The target was a bacterial EthD domain-containing protein.

Target sequence: MDVRDFVDYYENKHVPFICSLAPVPAVYKRSYLKRGDALNMEDAAIGFDVVTETVFPDRAALQAWLGKIFAPGTRERVFADEEKFLDRSRYWAYVVEERVTSESCR

Starting nanobody sequence: QLQLVESGGGLVQAGGSMRLSCAASGSIINYYFGWHRQAPGKQRELVAAILGELASYDDSVKGRFTISRDNTKNTVYLQMNSLKVEDTAVYYCARSLIYRMRFDYWGQGTQVTVSS

Predicted starting complex, target first:
Amino acid sequence: MDVRDFVDYYENKHVPFICSLAPVPAVYKRSYLKRGDALNMEDAAIGFDVVTETVFPDRAALQAWLGKIFAPGTRERVFADEEKFLDRSRYWAYVVEERVTSESCR
Amino acid sequence: QLQLVESGGGLVQAGGSMRLSCAASGSIINYYFGWHRQAPGKQRELVAAILGELASYDDSVKGRFTISRDNTKNTVYLQMNSLKVEDTAVYYCARSLIYRMRFDYWGQGTQVTVSS
């Protein structure tokens, strides 16, 4: 699947499908790499094309959302949809602790 | 290695109730747990799952089964009410990281037989 078909599927098929299963998180965004951009420090070893971010007010909200997305029956549909456009051997997911520089730093 | 041990299965009449237990040898906090069942000649199916405070169910058991957990005992439960002959199966407890297609730890299973 080329990058255009990948982005088209993710944005126009997968995201609407996920949003049909549970309320949209406060943030649900995809950041696609713009390969070849003059501002990049390119590394051919980078094996992913997108970073997907979801943001929640707390762990309970994250767990509630994940529980709805991956409920019995629904879970199988989500995995089947992912198989259409994702490479499972290059799929990673992390819970992160975010630090944001405040305006007071300026 | 995490160990999962199911108990509480047996023979019960249709319309009856039964509670299954899944004792874990380690912490169950923050993990996705599912109860699966496999009837003779059928594929194993996820019927109930719990993550944090959210329980979810397959339509075939909704309203009749309740999954719960006791974090102090590292135990996941399945309360089964209004049992039907169709609920006859081996029931398995399993743990997963929620993003994975496969559950990474499985119990040995406990037989539930519902007689008419």

All structures and effects on binding described here are a model's predictions, plausible but unmeasured.

Round 1 made the changes N30W/S96R in the starting nanobody. N30, in CDR1, had hydrogen-bonded to target Q63, while S96, in CDR3, had only grazed target R75. Predicted binding was much weaker. The variant could not be placed reliably on the target, so its contacts were unknown. A lost hydrogen bond or a positive charge near R75 could have been responsible.

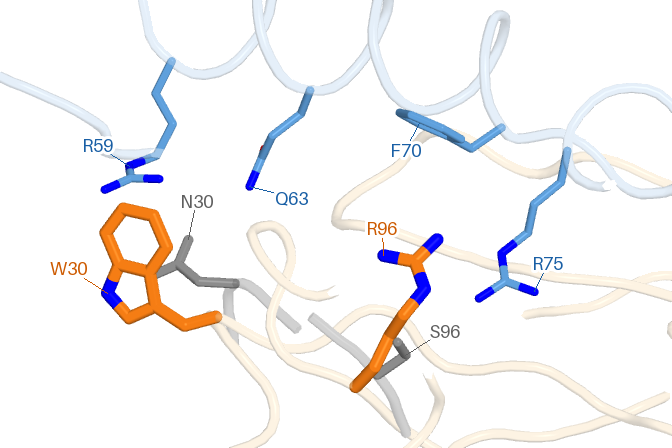
N30W/S96R laid onto the earlier pose, with old side chains gray, new ones orange and target R59, Q63, F70 and R75 blue. The close-ups each come from a single predicted structure, whose polar contacts are dashed; the text goes by what most predictions agree on, which may be fewer bonds.

Round 2 tried Y32V/L51S/L54S. In CDR1, Y32 had hydrogen-bonded to the backbone of target F70 and rested against target R75. The two CDR2 leucines had lain along a target helix, L51 on Q63 and L66, and L54 on A64, G67 and K68. The calculation strongly disfavored the combination and gave no dependable binding mode. Shrinking three side chains together probably removed too much packing surface.

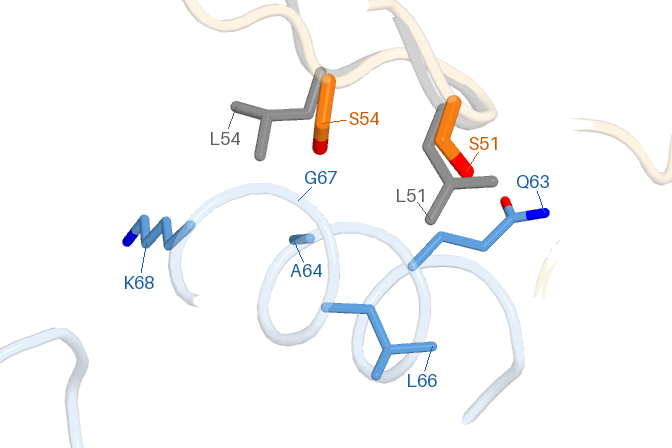
L51S and L54S laid onto the earlier pose, beside target Q63, A64, L66, G67 and K68.

Round 3, Y32W/L54F/Y99S, enlarged two of those residues and shortened Y99 of CDR3, which had touched target L66 and A93. This variant was a poorer predicted binder. Its position on the target was uncertain. The larger rings may have fitted badly, although no single change could be blamed.

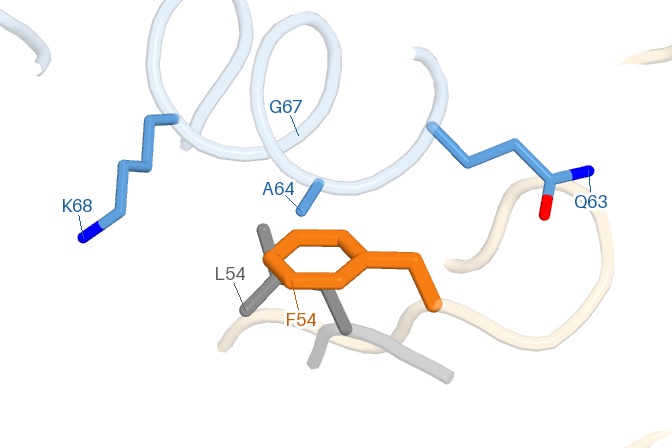
L54F with target Q63, A64, G67 and K68.

Round 4 introduced L51F/S56N/Y99K. Binder L51 and Y99 had both contacted target L66, and S56, in CDR2, had sat against target A71. The set was predicted to be deleterious, and again no reliable complex emerged. Extra bulk in CDR2 or a lysine beside nonpolar target residues might explain this.

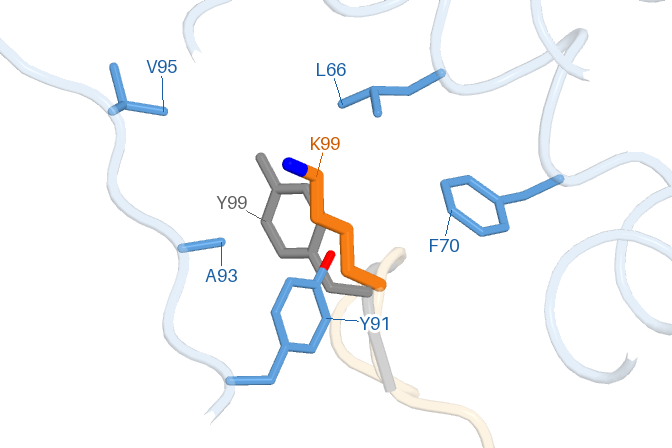
Y99K with target L66, F70, Y91, A93 and V95.

Round 5 made one change, F103D, at a CDR3 position whose ring had leaned on target R75. Predicted binding was much stronger, and this variant replaced the start as the current lead. D103 formed a salt bridge with R75, suggesting that a complementary charge suited the arginine better than an aromatic face did. The surroundings adjusted too. Binder framework residue L46 met R75, and binder R100 hydrogen-bonded to the backbone of target R88 and Y91. In exchange, R75 lost its packing with binder Y32 and its hydrogen bonds to the backbone of binder R100 and M101.

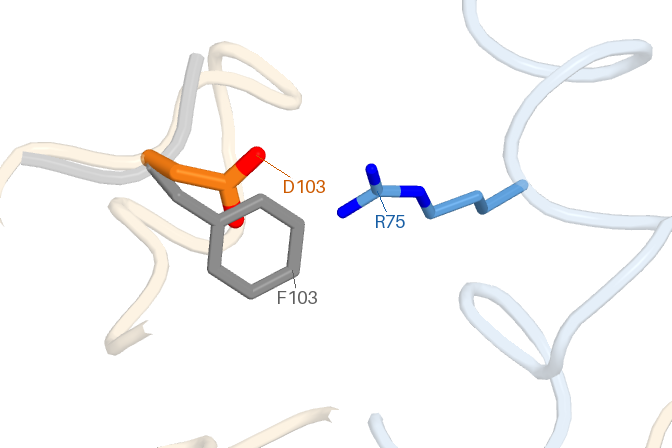
F103D with target R75.

Round 6 swapped that salt-bridging aspartate for tyrosine, D103Y. The result was expected to be a far weaker binder than the current lead. Y103 lay against target R75 and hydrogen-bonded to it, but other contacts slipped, including that of binder N30 with target R59. With both aromatic residues well behind aspartate, negative charge was probably what mattered here.

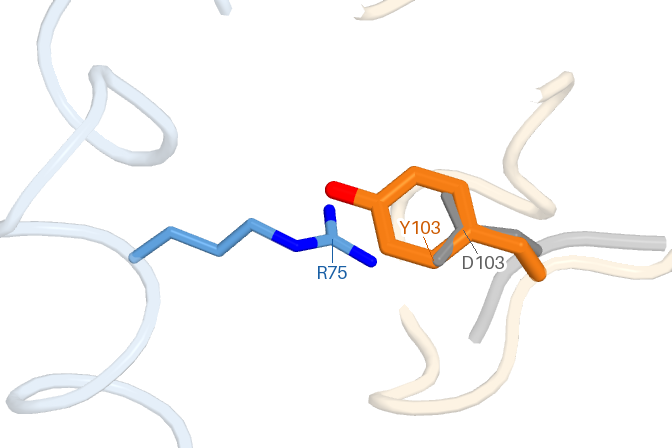
D103Y with target R75.

Round 7 tested N30Q/I98F. In the current lead, N30 touched target R59 and hydrogen-bonded to target Q63, while I98, in CDR3, rested on target L66 and F70. The calculation disfavored the pair. Q30 hydrogen-bonded to R59 instead, and F98 kept the isoleucine's partners, but binder R100 lost its bonds to the backbone of target R88 and Y91. The larger ring may have nudged CDR3, though the two changes were not separated.

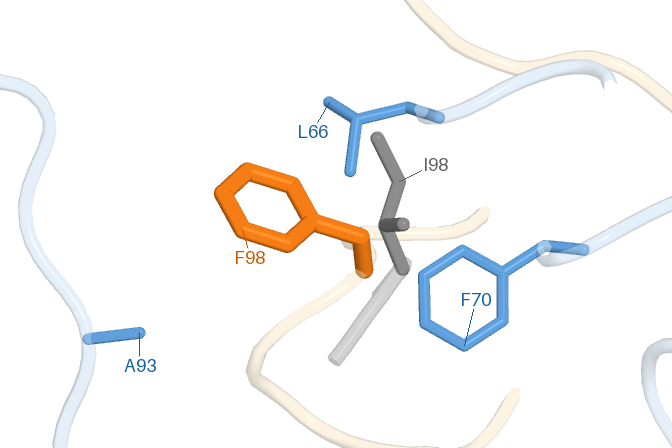
I98F with target L66, F70 and A93.

Round 8 examined R100I, removing the CDR3 arginine that made those backbone bonds and lay against target Y91. The change was predicted to be neutral and was not kept. I100 only brushed target R75, F79, R88 and Y91. The contacts did not explain why so little changed, but the arginine's hydrogen bonds apparently offered little net gain, which also made their loss a doubtful explanation for round 7.

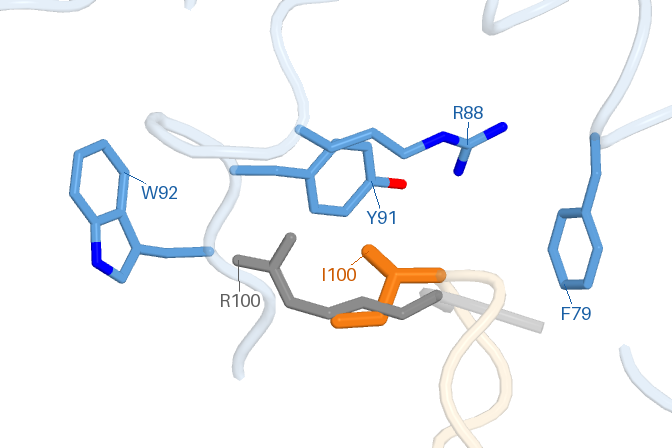
R100I with target F79, R88, Y91 and W92.

Round 9, I98R, put a charged residue where isoleucine had met target L66 and F70. Predicted binding was far weaker, and the nanobody found no well-defined position. Burying a charge against a hydrophobic patch costs its interactions with water, which was the likely problem.

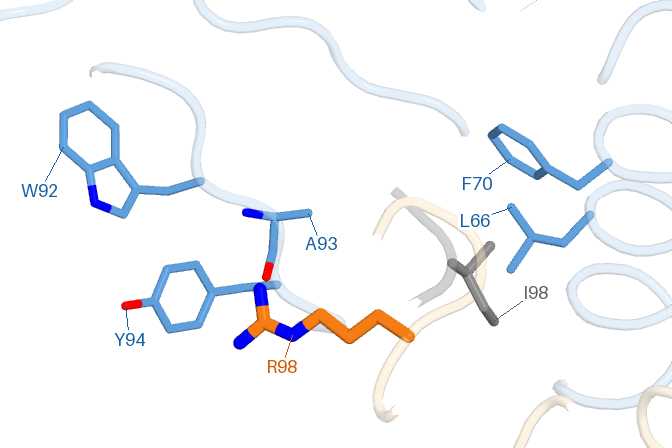
I98R laid onto the earlier pose, near target L66, F70, W92, A93 and Y94.

Round 10 combined N30E/L54N. N30 had contacted target R59 and Q63, and L54 had covered target A64, G67 and K68. The pair was predicted to be beneficial and joined F103D in the current lead. E30 made a salt bridge with R59, while N54 retained only the contact with A64. The new charge pair was a plausible source of the gain, but neither change was tested alone.

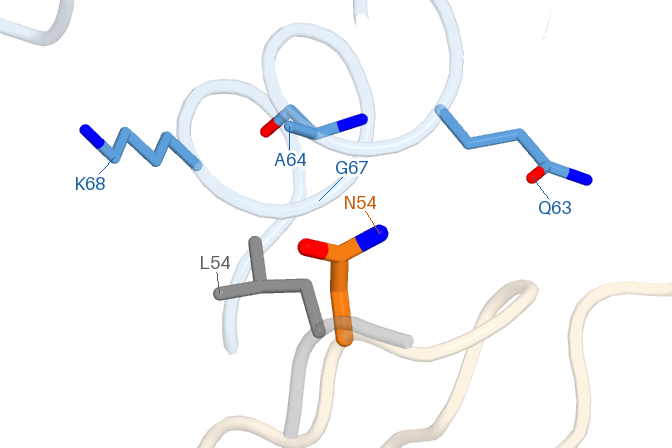
L54N with target Q63, A64, G67 and K68.

Round 11 tried Y99S by itself, removing a ring that by then touched target L66, F70, Y91 and A93. Predicted binding was about the same, and the current lead kept its tyrosine. S99 reached only A93, but binder Y32 gained packing with target F70, and binder M101 with target E82, perhaps in compensation. The ring thus looked dispensable, hinting that the other changes had caused the loss in round 3, albeit in a different background.

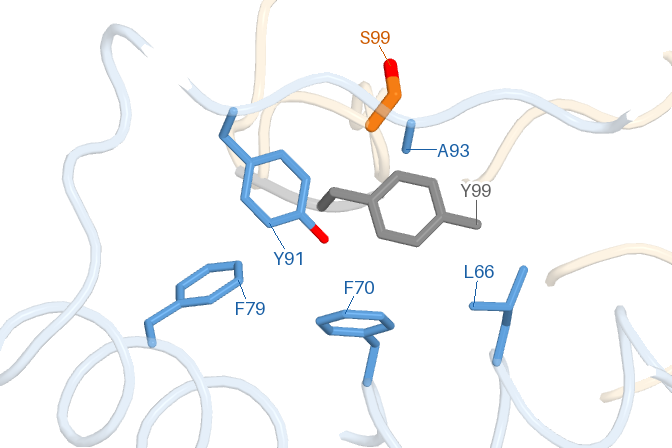
Y99S with target L66, F70, F79, Y91 and A93.

Round 12 brought in A55P/D58L/I98P. In CDR2, A55 had made no lasting target contact and D58 had skimmed target P72 and G73, while I98 still sat on target L66 and F70. The variant was a better predicted binder, and all three changes were carried forward. P55 stayed out of steady contact, and L58 settled against P72. P98 kept F70 but not L66, and the backbones of binder L97 and P98 both hydrogen-bonded to target R75. The prolines may have stiffened their loops in a useful shape, and leucine may have suited the nonpolar ring of P72, but the credit could not be divided.

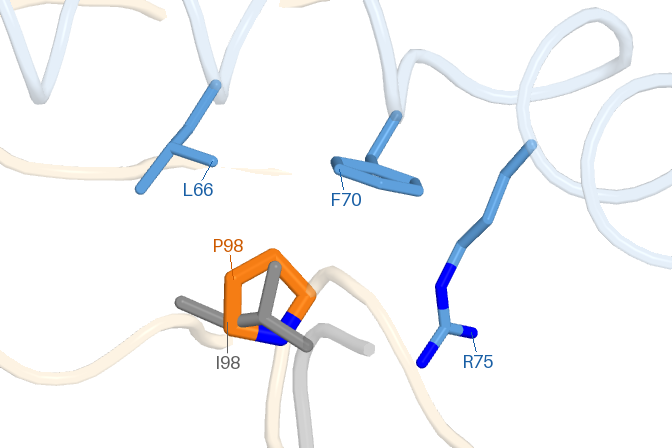
I98P with target L66, F70 and R75.

Round 13 made the changes S56I/P98G. S56 had lain against target A71, and P98 had engaged target F70 and R75. The pair was predicted to be highly deleterious, leaving no trustworthy structure to inspect. Either crowding by isoleucine or the flexibility of glycine could have been the cause.

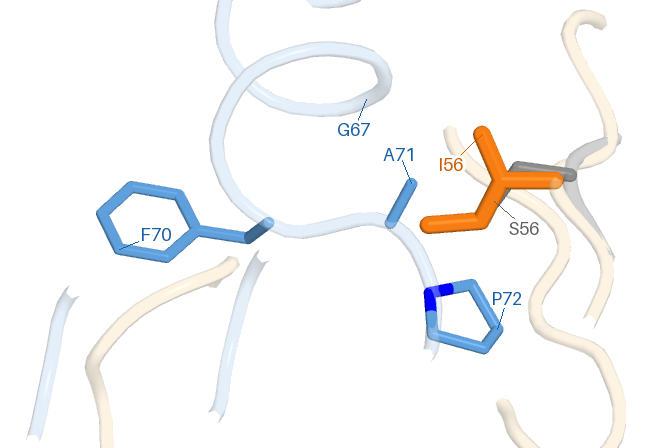
S56I laid onto the earlier pose, beside target G67, F70, A71 and P72.

Round 14 isolated S56I, altering only the serine next to target A71. This variant was expected to be a much weaker binder, and it too lacked a reliable placement. S56I was therefore enough to cause a large loss, and the effect of P98G remained unknown. Since asparagine here had also been part of a disfavored set, the site probably had room only for a small side chain.

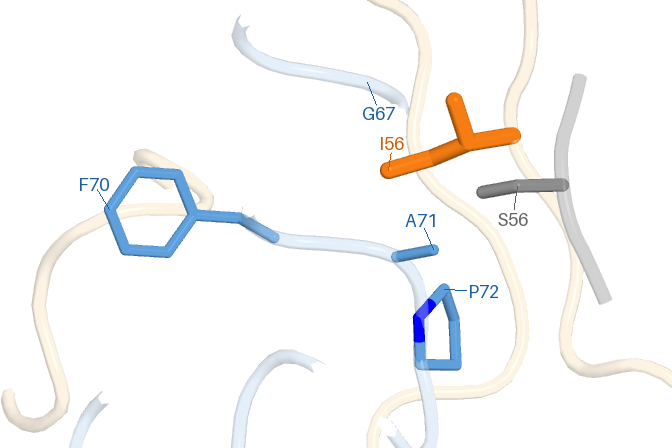
S56I with target G67, F70, A71 and P72.

Round 15 tested the conservative change L51M, where leucine had packed against target Q63 and L66. Predicted binding was weaker. M51 contacted target G67 instead. Binder Y32 left target F70 and R75 for Q63, and binder L97 lost its backbone bond to R75. Leucine's branched shape seemed to fit the helix and help position its neighbors, consistent with the earlier disfavored sets containing serine or phenylalanine here.

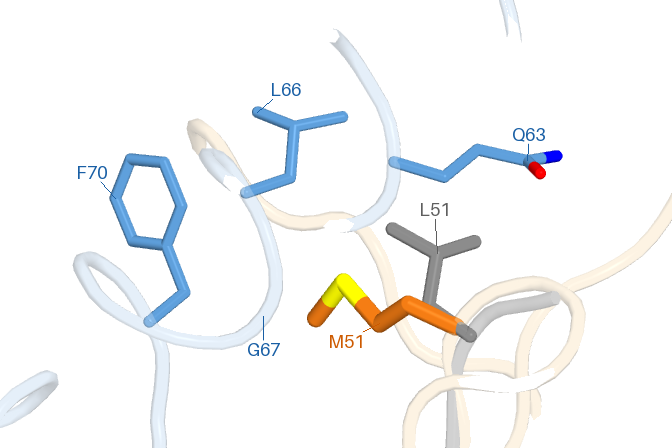
L51M with target Q63, L66, G67 and F70.

Round 16 applied Y32I/G52L/Y99M. Y32 had bonded to the backbone of target F70 and touched target R75, G52 in CDR2 had scarcely reached target Q63, and Y99 had rested on target F70 and A93. The calculation heavily disfavored this set. I32 touched F70 without the hydrogen bond, L52 pressed against Q63, and M99 kept only A93. Binder A49, N54 and L97 also lost their contacts with target P72, A64 and R75, respectively. As position 99 had tolerated serine, the missing Y32 hydroxyl or the bulk at 52 seemed the likelier cause.

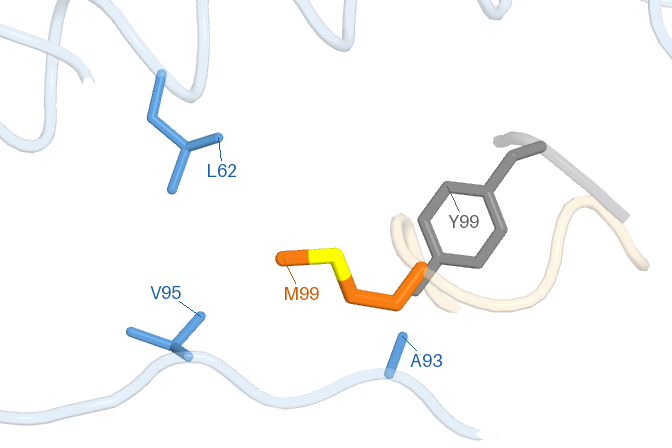
Y99M, with the old binder laid onto the new pose, near target L62, A93 and V95.

The best design overall was the lead from round 12, carrying N30E/L54N/A55P/D58L/I98P/F103D. It was a far better predicted binder than the start, and its interface was modelled with confidence.

Final sequence: QLQLVESGGGLVQAGGSMRLSCAASGSIIEYYFGWHRQAPGKQRELVAAILGENPSYLDSVKGRFTISRDNTKNTVYLQMNSLKVEDTAVYYCARSLPYRMRDDYWGQGTQVTVSS

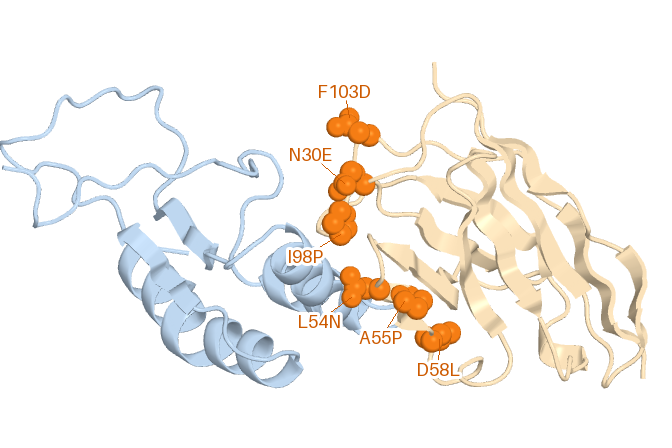
The whole final complex, with the target pale blue, the binder pale orange and side chains that differ from the start as orange spheres.

Against this target, the predictions favored acidic residues facing two arginines. The clearest case was aspartate at binder position 103, opposite target R75. Glutamate at 30, opposite target R59, was supported only as part of a pair. They also favored close nonpolar packing, with binder L51 on target Q63 and L66 and, within one combined change, binder P98 on target F70 and binder L58 on target P72. Every lead kept a small serine at 56 and a tyrosine at 32 bonded to the target backbone, whereas binder positions 99 and 100 each tolerated a very different side chain. The calculations argued against aromatic residues at 103, arginine at 98, added bulk at 56 and even a mild replacement of the leucine at 51.